User: What chemical problem does this site on antibiotic biosynthesis monooxygenase, from Pseudomonadota, pose for an antibody Fv?

The target sequence is MPAERILIVGTIRISPGSLERARPAMAAMIHASRKEPGCLAYSYAEDVIEPGLVRVTEIWESHAALSAHFASDHLRQWRESWETIGVRDRRLHAYAIGEAEET

The starting Fv is VH: QVQLVESGGGVVQPGGSLRLSCAASGFTLGDINIHWVRQVPGKGLEWVAIILLELGLTYYADSVQGRFTISRDNSKKTLFLRMNSLRAEDTAVYYCAKEGVSSSQKDYWGQGTLVTVSS VL: DIQMTQSPSTLSASVGDRVTITCRASQGIKDALAWYQQKPGKAPKLLIYKASSLDSGVPSRFSGSGSGTEFTLTITSLQPEDFATYYCQQLRSNYTFGQGTKVEIK

Predicted starting complex, target first:
């Protein structure tokens, strides 16, 4: 059975004055996600040009791993914090990808 | 009261098509996972398909890949399973089921709708 | 595909008995296993998720154990309402169910 990895890339916006206050919640989400079975990569990175623009990158071993992630308690907790932190303009896309090749 | 209700089952000839509905009652279909699962009467459960509503991603069992398609209406209150090129082995009760989150929300399953593919 | 093998297929028991049902996965699935109860004419009901966690409202007489390839559902004191068919399901890949175990009154 062919296994397709899932790449998720995109952005969210956090109110620029709120990013440092949001760091503990973002870190908790990242750490919990990285412990999930089938999480191959999970990171948030602030854009060096646009304050408050956060780039999201995730790689999942399978759609089942991604499904479990979407049903997780830590994701639910993260979503519940969005209004307080000012998370907005979420734009994520998913791509089916093969295995990584070293370059 | 939170509930999922399937409808649209019936009798169809091999090669025919049907569209099943999964309607939410008591909540709006949002950023959740919804499965379709089927059961041949007197036999076990077989997973059919999933939609990850967070990003609108759909995945299908090999046995139905290319023949079945999940879609949703504009109100986001109803999911559909369109079944094309039906075969005798597709005869089953079809359930839609909301996948619960791991610690705080329950699974919800509909009552099921019977699809009979008979020549 | 990961195959799930349940045993026994049918089990006869009396009220008050301790009942054990097993599932074996053809490949390792860590703890990605759920147990369901199904009564005739009704949809399945989730009992256990993540191999050992009880779903909300499930009586404590139900317990799940195991990891990797071998998993067990135990009912420590069978009640009249527990006569049903039980299914395991792996959630590591394509959500395969075991074939079911019917628990019947002796």
């Amino acid at each position: 059975m062919p296994a397709e990895r899932i790449l998720i890339v995109g952005t969210i916006r956090i109110s620029p004055g709120s990013l440092e206050r949001a760091r503990p919640a973002m870190a908790a989400m990242i750490h919990a996600s990285r412990k999930e079975p089938g999480c191959l990569a999970y990171s948030y990175a602030e854009d060096v040009i646009e304050p408050g623009l956060v780039r999201v990158t995730e790689i999942w071993e399978s759609h089942a791993a991604l499904s479990a992630h979407f049903a997780s308690d830590h994701l639910r907790q993260w979503r519940e914090s969005w209004e307080t932190i000012g998370v907005r303009d979420r734009r994520l896309h998913a791509y089916a990808i093969g295995e990584a090749e070293e370059t | 009261q939170v509930q999922l209700v399937e409808s649209g089952g019936g009798v169809v000839q091999p090669g025919g098509s049907l569209r099943l509905s999964c309607a939410a009652s008591g909540f709006t279909l949002g950023d959740i996972n919804i499965h379709w699962v089927r059961q041949v009467p007197g036999k076990g459960l077989e997973w059919v398909a999933i939609i990850l509503l967070e990003l609108g991603l759909t995945y299908y069992a090999d046995s139905v890949q290319g023949r079945f398609t999940i879609s949703r209406d504009n109100s986001k209150k109803t999911l559909f399973l369109r079944m094309n090129s039906l075969r005798a082995e597709d005869t089953a009760v079809y359930y839609c089921a909301k996948e619960g989150v791991s610690s705080s929300q329950k699974d919800y399953w509909g009552q099921g709708t019977l699809v009979t593919v008979s020549s | 595909d990961i195959q799930m093998t349940q045993s026994p297929s049918t089990l006869s028991a009396s009220v008050g008995d301790r009942v054990t049902i097993t599932c074996r996965a053809s490949q390792g699935i860590k703890d990605a296993l759920a147990w369901y109860q199904q009564k005739p004419g009704k949809a399945p009901k989730l009992l256990i998720y993540k191999a050992s966690s009880l779903d909300s409202g499930v009586p404590s007489r139900f317990s799940g154990s195991g990891s990797g390839t071998e998993f067990t559902l135990t009912i420590t004191s069978l009640q009249p309402e527990d006569f049903a068919t039980y299914y395991c399901q792996q959630l590591r890949s394509n959500y395969t169910f075991g074939q079911g175990t019917k628990v019947e009154i002796k």

Reply: Its helices, strands and loops mix hydrophobic side chains with charges of both signs. A binder has to cover the greasy parts without burying a charge that lacks a partner. The structures and binding changes described here are computed, not measured. Numbering runs sequentially along each chain, without an antibody numbering scheme.

User: What does VH L52Y+V101I do?

Reply: These sit in CDR-H2 and CDR-H3, with contacts unknown because the starting design has no reliable placement on the target. The mutant comes out behind in the prediction. It cannot be placed either, so no contact explains why.

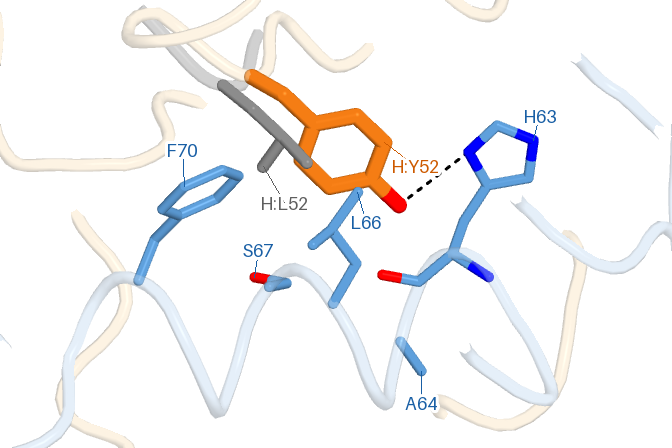
VH L52Y near target H63, L66, S67 and F70, with the old side chain gray, the new one orange and target residues blue. Each close-up shows one of several predicted models, with close polar atoms joined by dashes; the text counts only contacts that most of the models share.

User: And VH Y59I+S103H?

Reply: Neither Y59 in CDR-H2 nor S103 in CDR-H3 has known partners in the starting design. The pair is predicted to weaken binding. One ring goes and another arrives, but the pose remains uncertain.

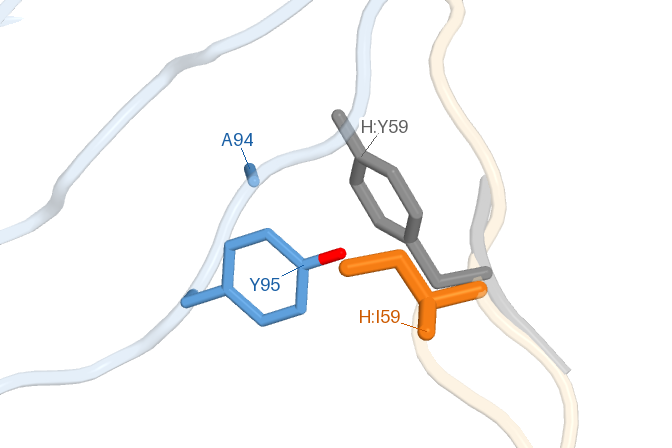
VH Y59I near target A94 and Y95, with the old binder laid onto the new pose.

User: What about VH I50T+VL L91M?

Reply: This makes a CDR-H2 position more polar and a CDR-L3 position more flexible, both with unknown contacts. It is predicted to be harmful, with no trustworthy pose to suggest a cause.

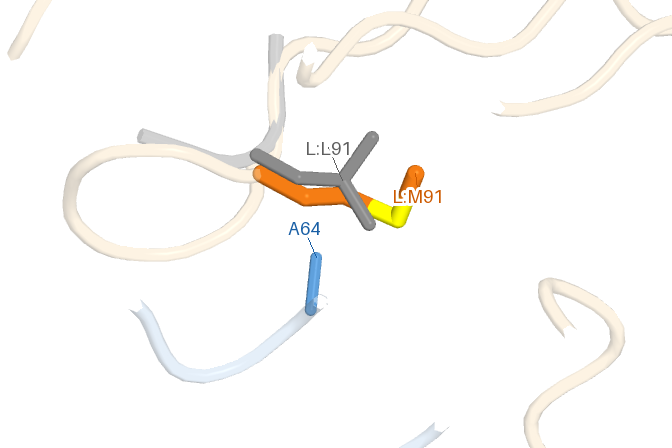
VL L91M near target A64, with the old binder laid onto the new pose.

User: How does VH G100P+S103T fare?

Reply: Both edits restrict CDR-H3, whose contacts are also undefined. They are expected to reduce affinity. The mutant finds no settled position, and the starting design remains the best design so far.

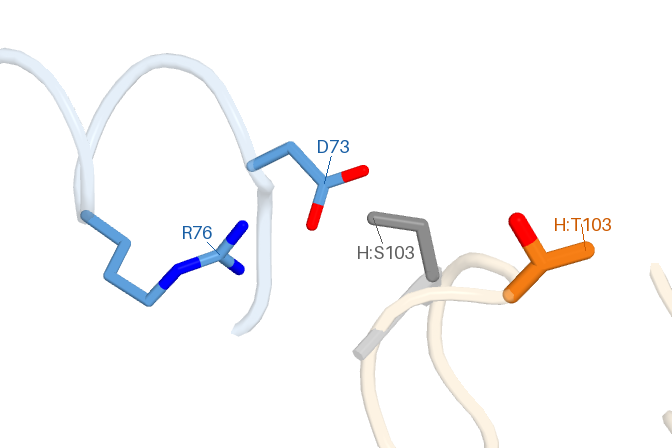
VH S103T near target D73 and R76.

User: And VL K30Y+S93H?

Reply: These put rings into CDR-L1 and CDR-L3, where the old residues have no assignable contacts. The modelled interface improves greatly, and both edits are kept. A credible pose appears: VL Y30 rests on target P37 and hydrogen-bonds to target E61, while VL H93 meets target A3. The rings may help seat the light chain, though their contributions cannot be separated.

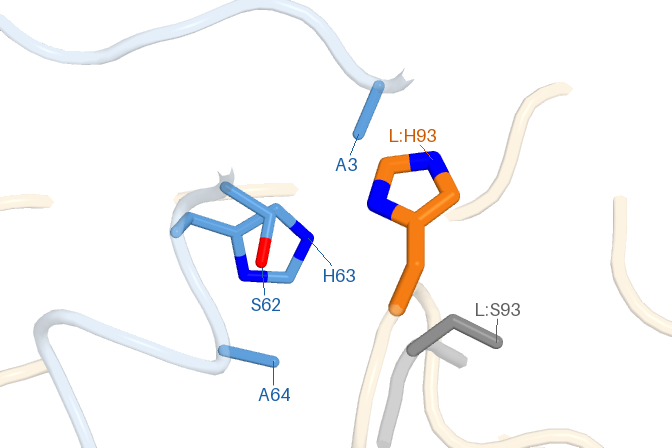
VL S93H near target A3, S62, H63 and A64.

User: What does VH L55M+S102G do on that background?

Reply: VH L55 lies against target F70 and L92, and VH S102 grazes target D73. The pair is predicted to be harmless but no real gain, and is not kept. The methionine retains both partners and adds target H93, while the glycine has no steady contact. Either hydrophobic side chain seems to suit position 55.

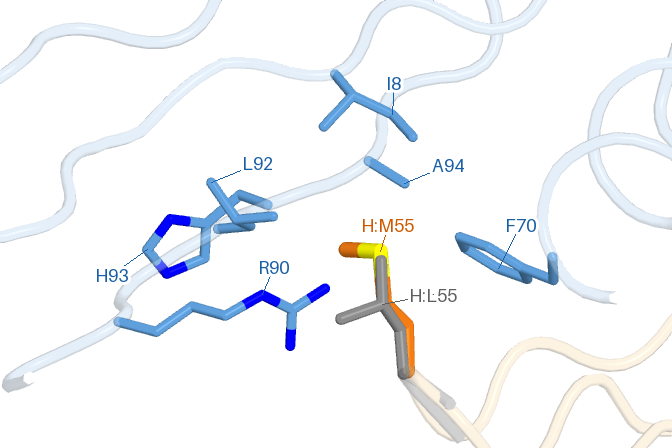
VH L55M near target I8, F70, R90, L92, H93 and A94.

User: What about VL Y30H+N94L?

Reply: VL Y30 engages target P37 and E61, and VL N94 hydrogen-bonds to target H63. The mutant comes out far behind in the prediction and loses its defined pose. Histidine may be too short to reach E61, and leucine's side chain cannot hydrogen-bond, so either could be responsible.

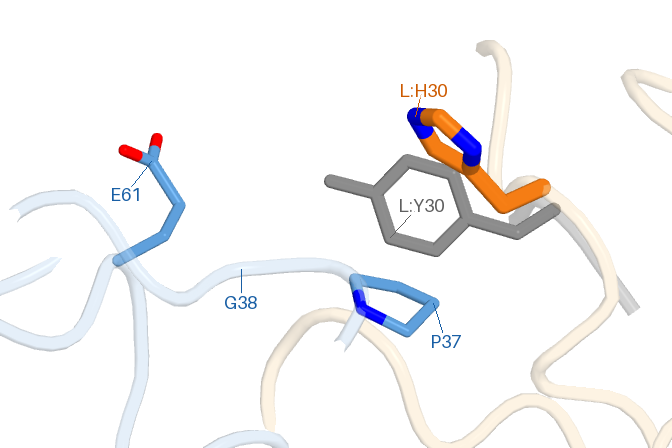
VL Y30H near target P37, G38 and E61.

User: And VH L52M+S102G?

Reply: VH L52 sits against target L66, S67 and F70, while VH S102 only brushes target D73. This pair is predicted to strengthen binding, and both edits are carried forward. M52 keeps those partners and also reaches target H63. G102 skims target A71 and D73, and VH N33 loses a hydrogen bond to target S67. Methionine's flexible reach is a plausible cause, since S102G brings no gain alongside L55M, but neither edit is tested alone.

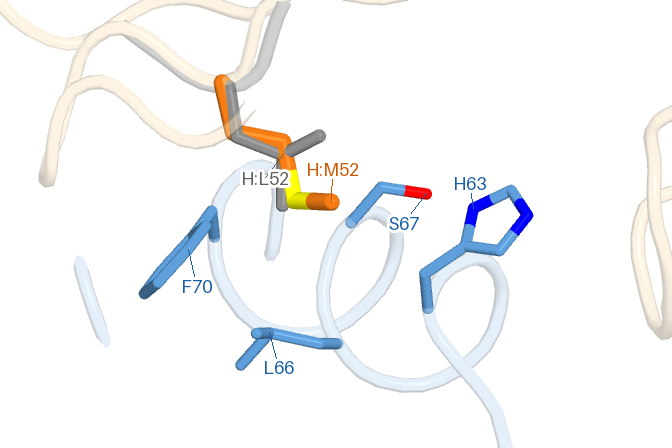
VH L52M near target H63, L66, S67 and F70.

User: How about VH S104W+VL R92N?

Reply: VH S104 touches and hydrogen-bonds to target R76. VL R92 forms a salt bridge with target E61 and a backbone hydrogen bond with target S62. The modelled interface deteriorates sharply, leaving no dependable pose. Asparagine cannot supply the charge, and tryptophan may be too bulky where serine fits.

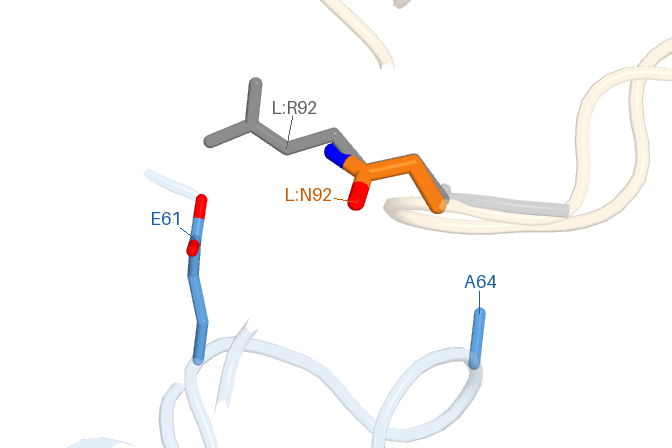
VL R92N near target E61 and A64.

User: What happens with VH S104D+VL Y30R?

Reply: VH S104 bonds to target R76, and VL Y30 contacts target P37 and hydrogen-bonds to E61. The combination is expected to reduce affinity and is dropped. VL R30 stays on P37 and gains a salt bridge to E61, against which VL R92 now also packs. VH D104 holds no steady contact, despite a charge complementary to R76. An acid left without a partner may be the cost.

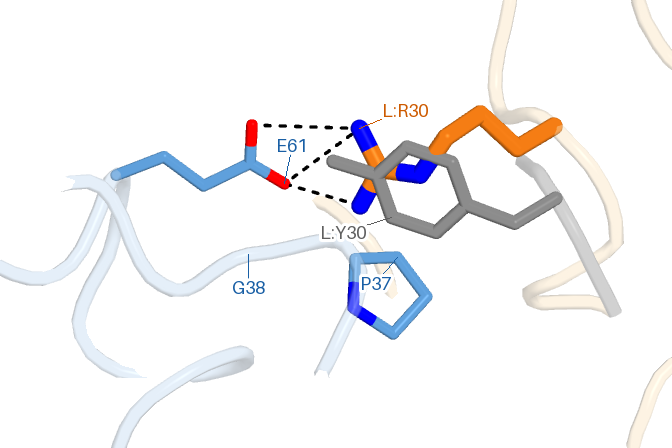
VL Y30R near target P37, G38 and E61.

User: And VL H93G+Y95F?

Reply: VL H93 touches target A3. VL Y95 lies on target H63 and A64 and hydrogen-bonds to H63 and S67. Predicted binding is about unchanged, and the best design so far stays. G93 barely reaches target S62 and A64, and F95 keeps only A64. VH Y59 leaves target I6 and VH S104 loses its bond to target R76, but VH G102 gains a backbone-to-backbone hydrogen bond with target A71. That may compensate, or the lost contacts may be worth little.

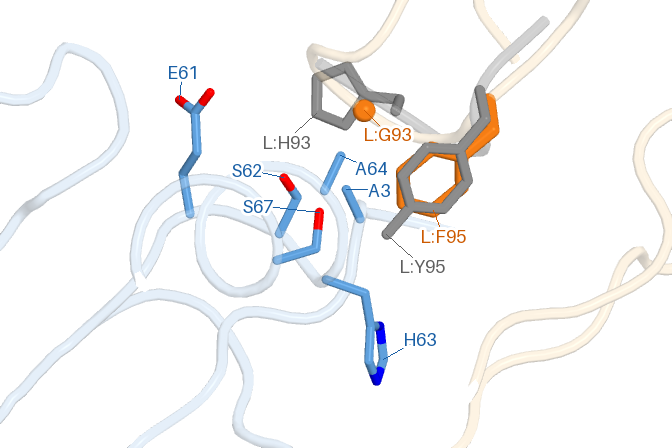
VL Y95F+H93G near target A3, E61, S62, H63, A64 and S67.

User: What about VH E99M+VL Y30R?

Reply: VH E99, in CDR-H3, grazes target S67, A68 and A71, and VL Y30 engages target P37 and E61. The mutant comes out ahead in the prediction and becomes the best design so far. VL R30 again touches P37 and pairs with E61, with VL R92 packing on E61 too. VH M99 has no steady target contact. VH E54 gains a backbone hydrogen bond to target R90, while VH S104 loses its bond to target R76.

Since Y30R falls behind with S104D, the accompanying edit matters. Removing an acid with no charged partner on the target may help here, where the other mutant adds one.

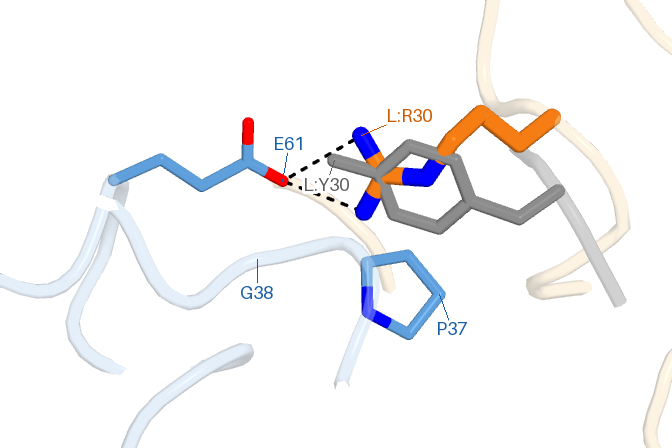
VL Y30R near target P37, G38 and E61.

User: How does VH N33D+L57R fare?

Reply: VH N33, in CDR-H1, rests on target S67 and now hydrogen-bonds to its backbone. VH L57 lies against target A94. The edits are predicted to be very harmful, and the pose becomes uncertain. Both put charges at neutral contacts, where shedding water is probably costly.

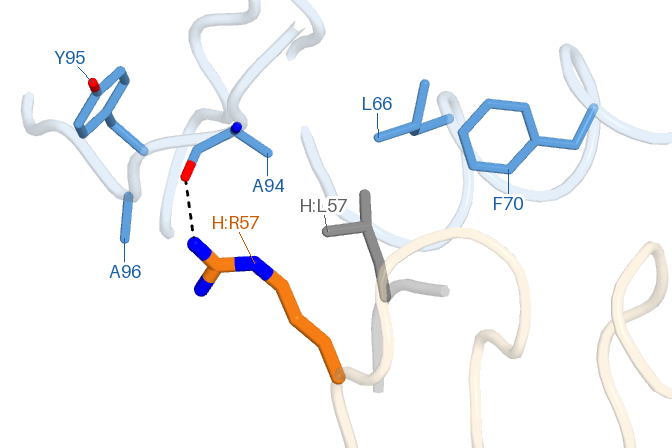
VH L57R near target L66, F70, A94, Y95 and A96.

User: And VH I50Y+VL R92G?

Reply: VH I50 scarcely touches target S67, whereas VL R92 packs and pairs with target E61 and bonds through the backbone with S62. The pair is predicted to weaken binding severely, and no reliable placement survives. Glycine removes the salt bridge, and tyrosine may crowd the interface.

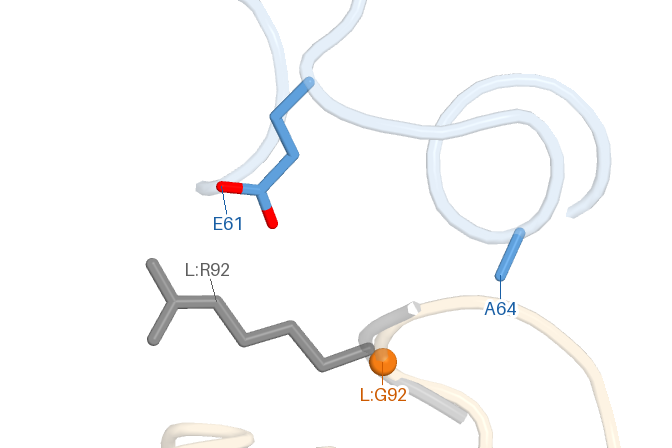
VL R92G near target E61 and A64, with the mutant laid onto the earlier design's pose.

User: What does VL R30K+R92E do?

Reply: Both arginines form salt bridges with target E61, and R30 also covers target P37. The edits are expected to reduce affinity greatly. VL K30 makes no steady contact, and VL E92 keeps only the backbone bond to target S62. VH E54 loses its backbone bond to target R90, though VH L55 gains target I8. Both salt bridges are gone, and E92 probably repels E61.

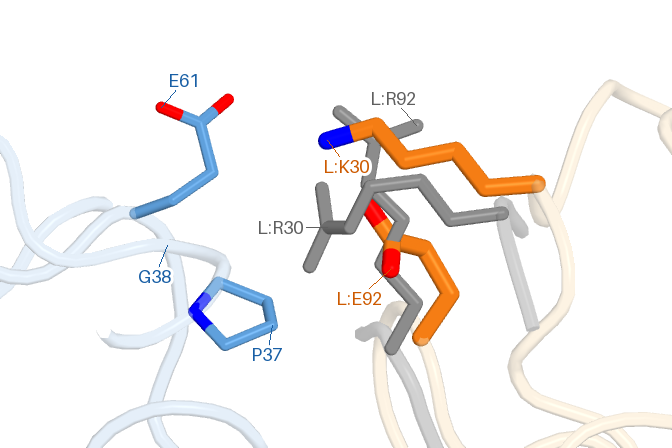
VL R92E+R30K near target P37, G38 and E61.

User: Which design is best overall, and what does this target want?

Reply: The best carries VH L52M+E99M+S102G and VL K30R+S93H. It has a confidently modelled interface and comes out far ahead of the start in the prediction.

Its sequence is VH: QVQLVESGGGVVQPGGSLRLSCAASGFTLGDINIHWVRQVPGKGLEWVAIIMLELGLTYYADSVQGRFTISRDNSKKTLFLRMNSLRAEDTAVYYCAKMGVGSSQKDYWGQGTLVTVSS VL: DIQMTQSPSTLSASVGDRVTITCRASQGIRDALAWYQQKPGKAPKLLIYKASSLDSGVPSRFSGSGSGTEFTLTITSLQPEDFATYYCQQLRHNYTFGQGTKVEIK

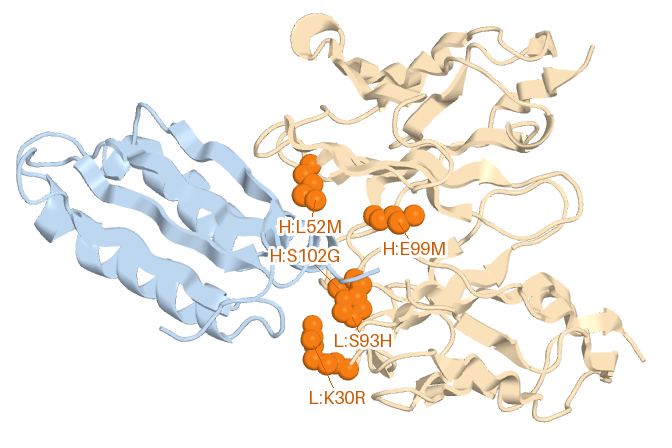
The whole final complex, with the target pale blue, the binder pale orange and side chains that differ from the start as orange spheres.

The predictions favor a hydrophobic centre flanked by matched charges. In the centre, VH M52 spans target H63, L66, S67 and F70, leucine or methionine at VH 55 covers F70 and L92, and VH L57 meets A94. The rings of VH W47, VH Y59 and VL Y95 gather around target H63, although the Y95 hydroxyl appears dispensable. Neutral amides at VH N33 and Q105 bond to the target backbone at S67 and A71.

On one flank, target E61 favors arginine at VL 92, with arginine or tyrosine at VL 30 also covering P37. On the other, VH D31 and E54 pair with target R79, and E54 also with R90, though neither position is varied.

Because edits come in pairs, the warnings are inferences. The predictions argue most consistently against replacing VL R92. They also disfavor lysine or histidine at VL 30, leucine at VL 94, charges at VH 33 and 57, tyrosine at VH 50, and tryptophan or aspartate at VH 104.